User: What surface does this minibinder cover on its target, an IS200/IS605 family transposase from a Candidatus Woesearchaeota archaeon?

Target: MENTYLNFNHSIGTNFWHLEWCPKYRYKIFRKEKNKNFCIIALYEAAKRYEIEFKTLNVQEDHLHAVASHLHAVASLPKGMSDVKAVNLLKGFTSFLLFRLVSNFRKRYPKGYLWSQGYFSATVGFSDLEKTIDYVNNQDAHHCLVSN

Starting binder: NIEEIAKKQAEKLTEDFEELKEEALGEEKAAVEDVTKEEFKEMFYNVLRKQLELEEEEEEKEEKQ

Reply: It lies mainly across two helical stretches of the target. One presents Phe38 and Ile41, the other Phe93, Phe96, Leu97 and Leu101, with charged residues such as Glu45, Arg49 and Arg100 around them. All structures and changes in binding discussed here are computed, not measured.

User: The binder's Glu27 hydrogen-bonds to the target's Ser95 and the backbone of Leu114 and Trp115, while its Phe40 rests against the target's Phe93, Phe96 and Leu97. What do E27D and F40Y do?

Reply: Predicted binding is about the same. Asp27 loses Ser95 but keeps the bonds to the target's backbone, and Tyr40 covers the same hydrophobic patch, which may explain the tolerance.

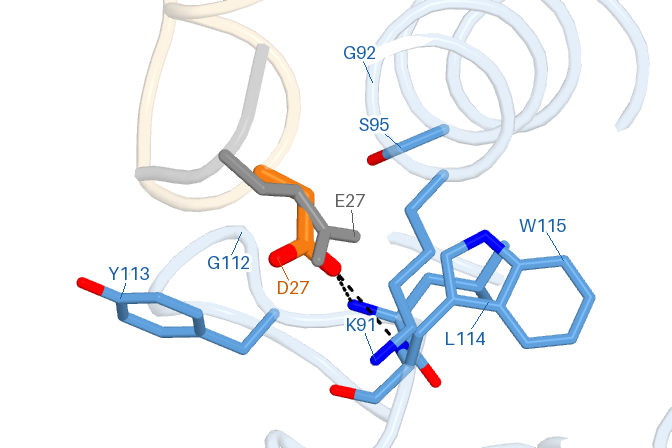
E27D near the target's Ser95, Tyr113 and Trp115, with the old side chain gray, the new one orange and target residues blue. In every panel, a dashed line is a polar contact in that particular model; the description keeps to bonds found in a majority of the models.

User: And E23P with E39D? The binder's Glu23 grazes the target's Arg100, and its Glu39 forms a salt bridge with the target's Arg49.

Reply: The modelled interaction hardly changes. Pro23 makes no lasting contact, but there was little to lose, and Asp39 preserves the salt bridge.

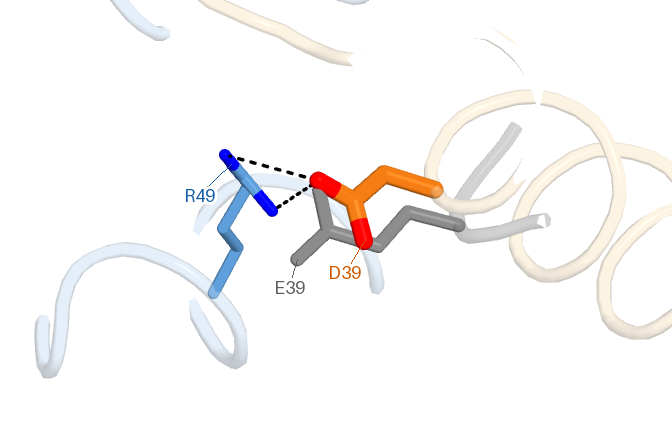
E39D beside the target's Arg49.

User: Val32 of the binder leans on the target's Phe96. What about V32I?

Reply: Expected affinity stays level. Isoleucine meets the same ring, so its extra carbon seems to add little.

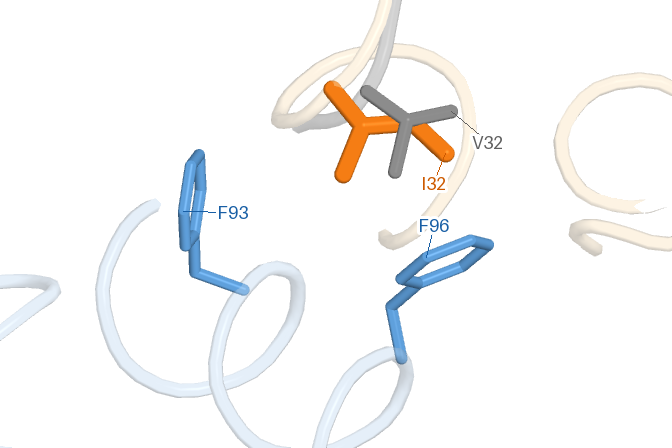
V32I with the target's Phe93 and Phe96.

User: The binder's Leu20 touches the target's Phe96 and Arg100, and its Glu28 forms salt bridges with the target's Arg100 and Arg106. What follows from L20N and E28S?

Reply: Predicted binding is essentially unchanged. Asn20 makes a backbone hydrogen bond to Arg100, and Ser28 sits against the target's Gly92 and Phe96. The lost salt bridges appear dispensable, perhaps because water competes for such charges.

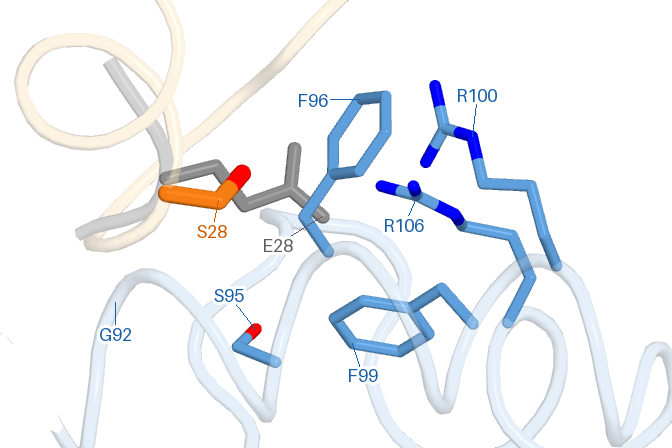
E28S among the target's Gly92, Phe96, Arg100 and Arg106.

User: Suppose both of the binder's glutamates change, with E27Q and E28D. Glu27 reaches the target's Ser95 and nearby loop, and Glu28 those arginines.

Reply: The modelled interaction holds steady. Gln27 still bonds to the loop's backbone, which needs no charge, while the shorter Asp28 gives up the salt bridges and touches the target's Gly92 and Phe96.

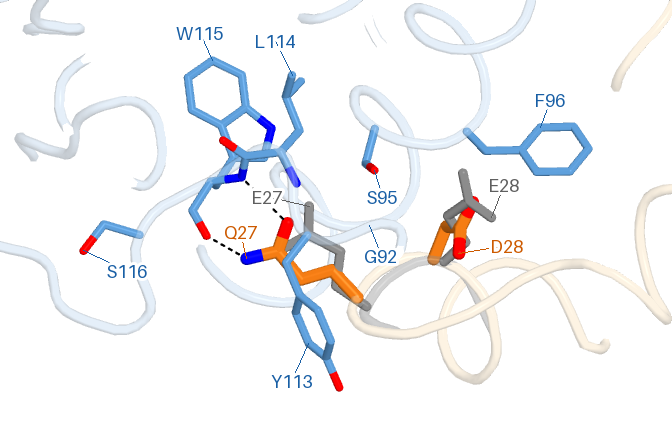
E27Q and E28D near the target's Gly92, Phe96 and Trp115.

User: The binder's Phe44 lies among the target's Phe96, Leu97, Arg100 and Leu101. How does F44D fare?

Reply: Predicted binding is far weaker, and the mutant cannot be placed reliably on the target. Aspartate probably removes hydrophobic contact and puts a charge where shedding water is costly, even with Arg100 nearby.

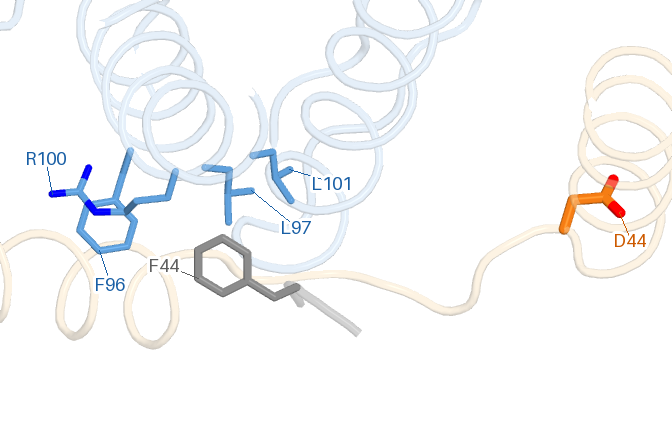
F44D laid onto the earlier design's pose, by the target's Phe96, Leu97, Arg100 and Leu101.

User: What about V47R with L54M? The binder's Val47 touches the target's Phe38, Ile41, Glu45 and Leu101, and its Leu54 touches the target's Asn37.

Reply: The pair is expected to reduce affinity sharply, and no trustworthy binding arrangement emerges. A long, charged arginine in a mostly hydrophobic pocket is the likelier cause, though the mutations are not separated.

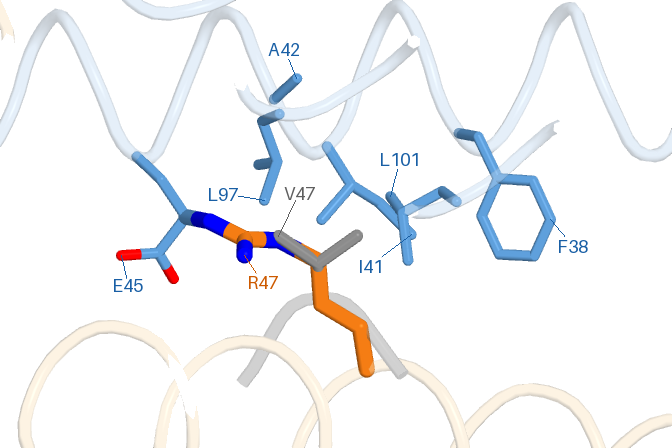
V47R with the target's Phe38, Ile41, Glu45 and Leu101.

User: E27P replaces the binder's glutamate at the target's loop, and V35I replaces a valine touching the target's Phe93. What happens together?

Reply: Predicted binding barely moves. Pro27 trades the loop's hydrogen bonds for contact with the target's Asn88, and Ile35 adds the target's Arg49. Those bonds seem unnecessary, unless the changes offset each other.

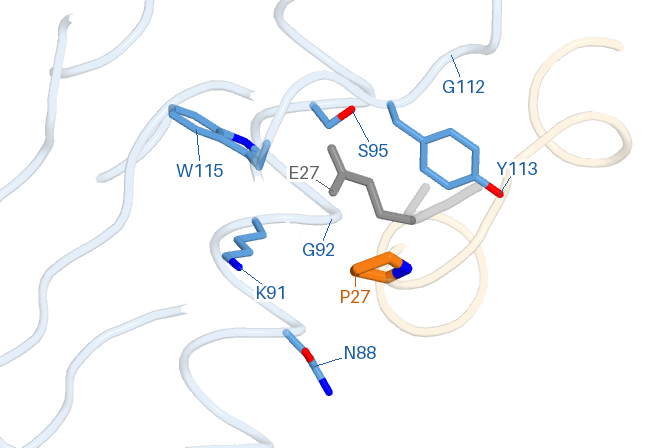
E27P near the target's Asn88, Ser95 and Trp115.

User: And V47I alone, where the binder's valine meets the target's Phe38, Ile41, Glu45 and Leu101?

Reply: The modelled interaction gets stronger, making this the best design so far. Ile47 no longer touches Glu45 but reaches the target's Ala42 and Leu97. The added carbon probably fills spare room between the target's helices.

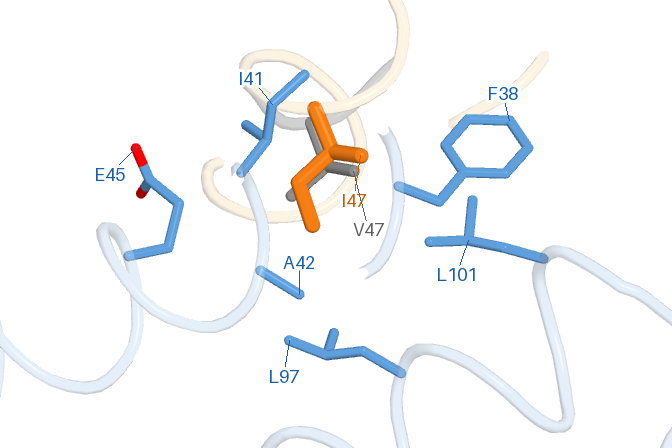
V47I among the target's Phe38, Ile41, Ala42, Leu97 and Leu101.

User: With Ile47 in place, the binder's Glu27 still bonds to the target's Ser95 and loop backbone. What does E27M do?

Reply: Expected affinity is much the same. Met27 touches the target's Asn88 instead, and the binder's Glu28 takes over bonding to Ser95, which may compensate.

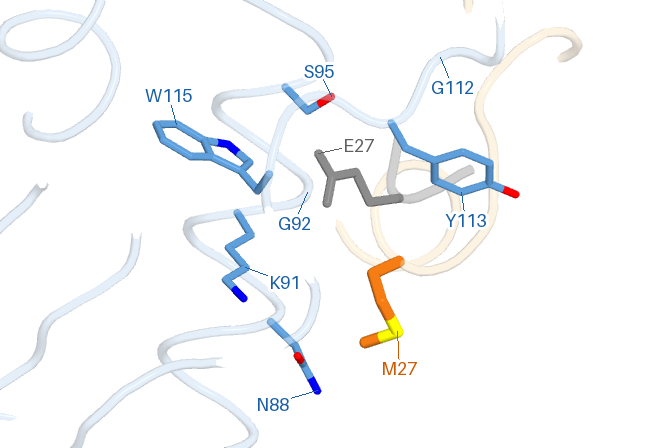
E27M near the target's Asn88, Ser95 and Tyr113.

User: What if E27R reverses that glutamate's charge, while F40Y alters the binder's ring against the target's Phe93, Phe96 and Leu97?

Reply: There is no clear shift in predicted binding. Arg27 hydrogen-bonds to the target's Gln117 but sits near the like-charged Lys91, and Tyr40 keeps Phe96 and Leu97. Position 27 looks very permissive.

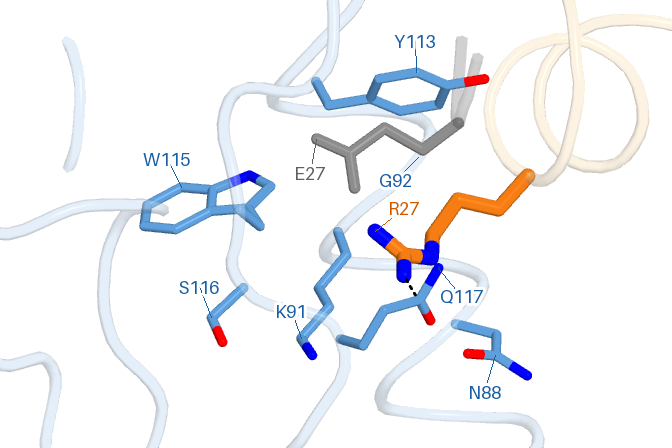
E27R with the target's Asn88, Lys91 and Gln117.

User: How about E28D with I47L? The binder's Glu28 pairs with the target's Arg100 and Arg106, and its Ile47 occupies the pocket by the target's Phe38 and Leu101.

Reply: The modelled interaction gets much weaker. Asp28 touches only the target's Gly92, while Leu47 keeps all of isoleucine's partners, so the contacts do not readily explain the drop. E28D was tolerated in another mutant, hinting that leucine's different branching fits poorly, but the combination could be responsible.

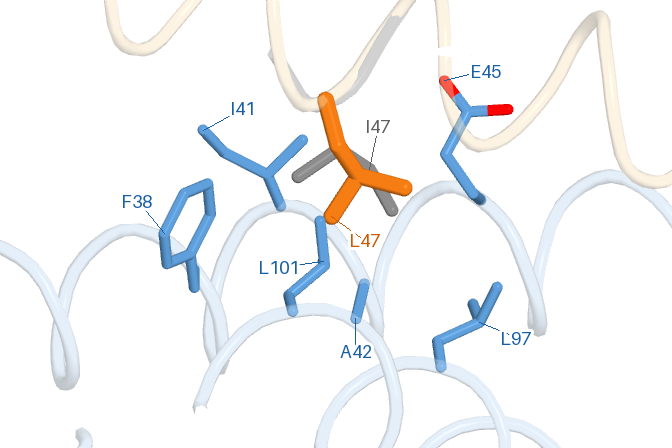
I47L among the target's Phe38, Ile41, Ala42, Leu97 and Leu101.

User: The binder's Ala30 has no stable partner, and its Met43 lies against the target's Arg49 and Phe93. What comes of A30E and M43T?

Reply: They are expected to enhance affinity, and both join Ile47 in the best design so far. Glu30 forms a salt bridge with the target's Lys85, and Thr43 touches the target's Glu45, Phe93 and Leu97. The new charge pair, the compact threonine or both may be helping.

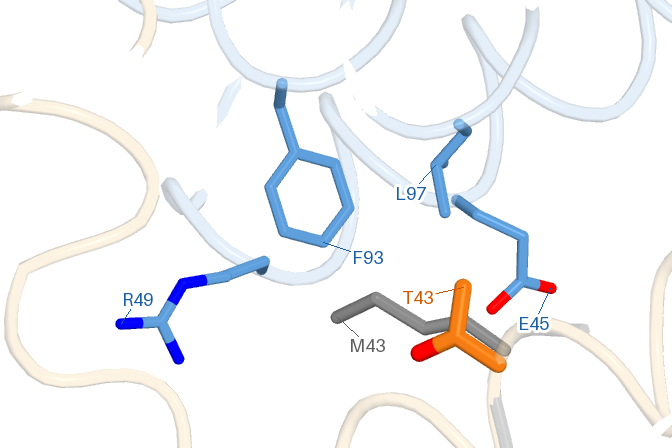
M43T with the target's Glu45, Arg49, Phe93 and Leu97.

User: On that design, what about L54I, where the binder's leucine meets the target's Asn37?

Reply: Predicted binding stays comparable. Ile54 only brushes Asn37, suggesting this peripheral contact contributes little.

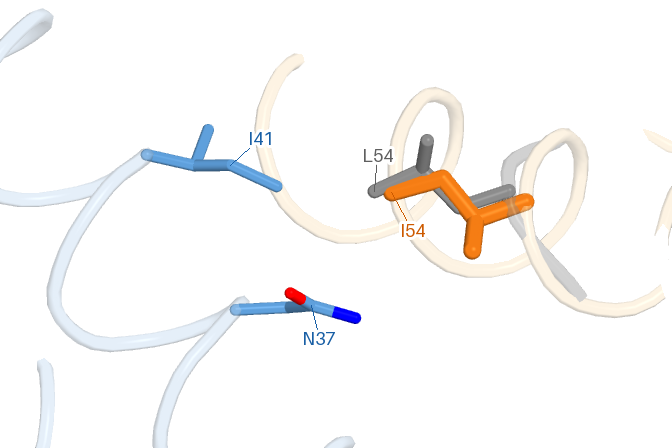
L54I beside the target's Asn37 and Ile41.

User: The binder's Phe44 now touches the target's Leu97, Arg100 and Leu101. What does F44L do?

Reply: The modelled interaction is about as strong as before, so Phe44 stays. Leu44 loses Arg100 but keeps both target leucines. Hydrophobic bulk seems to matter here more than an aromatic ring.

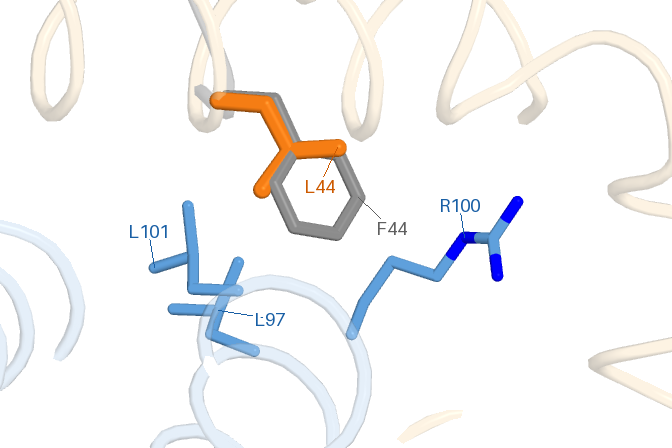
F44L with the target's Leu97, Arg100 and Leu101.

User: And F44L at that same spot plus R49K, where the binder's own Arg49 has no regular contact with the target?

Reply: Expected affinity is again little changed. Leu44 meets the target's Leu97 and Leu101, and the binder's Lys49 stays uninvolved, as might be expected of a similar residue outside the interface.

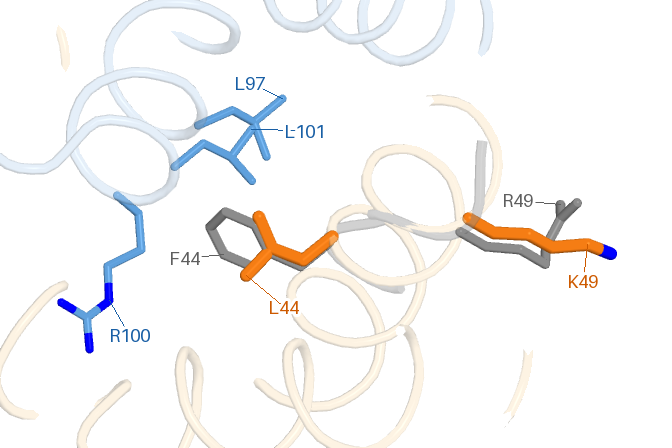
The F44L and R49K mutant, with the target's Leu97, Arg100 and Leu101.

User: What if F44L, by those target leucines, comes with V35L? The binder's Val35 sits in a loop and currently touches only the target's Arg49.

Reply: Predicted binding is stronger, and both mutations enter the best design so far. Leu35 extends to the target's Phe93 and Phe96, while Leu44 holds Leu97 and Leu101. Since F44L alone was neutral, V35L probably supplies the gain, at least alongside Leu44. The earlier isoleucine at 35 did not reach Phe96.

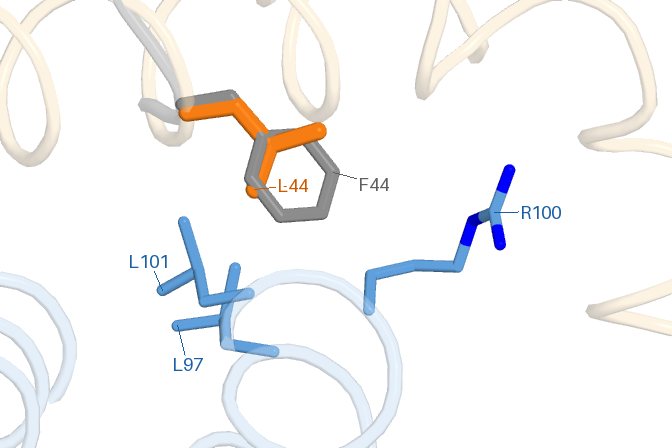
F44L against the target's Leu97, Arg100 and Leu101.

User: The binder's Ala31 nestles against the target's Leu89, Gly92 and Phe93, with a backbone hydrogen bond to Tyr50. Its Leu44 meets the target's Leu97 and Leu101. How do A31L and L44V fare?

Reply: The modelled interaction gets weaker. Leu31 loses Phe93 and the Tyr50 bond, and Val44 only skims the target's leucines. One may be too bulky and the other too short, but their effects cannot be told apart.

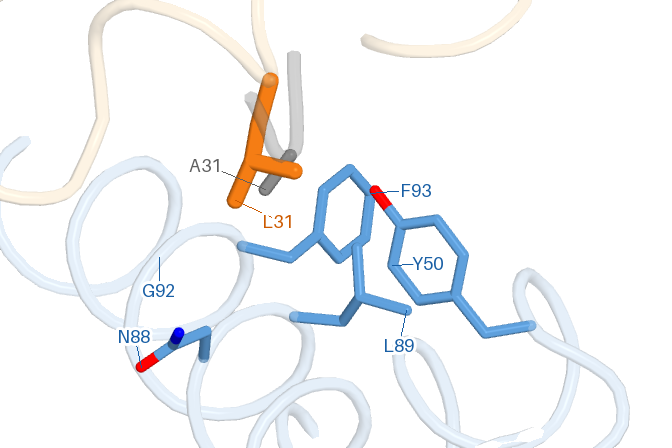
A31L near the target's Tyr50, Leu89, Gly92 and Phe93.

User: What about L44R with I47V? The binder's Leu44 and Ile47 share the target's Leu97 and Leu101, and Ile47 also reaches its Phe38, Ile41, Ala42 and Glu45.

Reply: This is expected to reduce affinity. Arg44 loses Leu101 and brings positive charge close to the target's Arg100, while Val47 withdraws from Ala42, Glu45 and Leu97. Repulsion and a less well filled pocket plausibly both contribute.

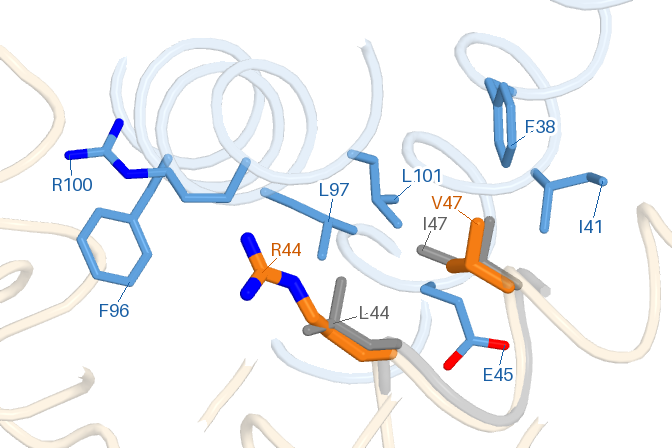
L44R and I47V with the target's Phe38, Ile41, Leu97, Arg100 and Leu101.

User: Which design comes out best overall?

Reply: The one carrying A30E, V35L, M43T, F44L and V47I, whose predicted binding is far stronger than the starting binder's.

Final binder: NIEEIAKKQAEKLTEDFEELKEEALGEEKEAVEDLTKEEFKETLYNILRKQLELEEEEEEKEEKQ

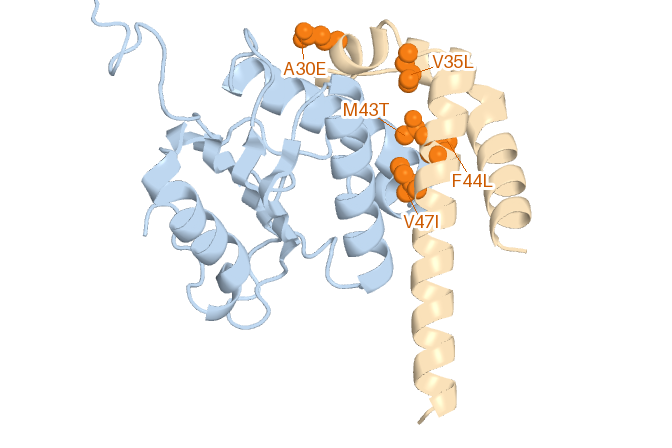
The whole final complex, with the target pale blue, the binder pale orange and side chains that differ from the start as orange spheres.

User: So what does this target want from a binder?

Reply: The predictions favor well-fitted hydrophobic side chains over the target's Phe38, Ile41, Phe93, Phe96, Leu97 and Leu101. On the binder, that means isoleucine at 47, leucine or phenylalanine at 44, leucine at 35 and an aromatic ring at 40. Glutamate at 30, facing the target's Lys85, and threonine at 43 are favored as a pair, and an acid at 39 maintains the bridge to the target's Arg49. Binder position 27 accepts very different side chains, and 32 and 54 tolerate isoleucine.

The clearest thing to avoid is aspartate at binder position 44. Mutants with several changes also argue, less directly, against arginine at 44 or 47, valine at 44, leucine at 47 and a bulky replacement for the binder's Ala31.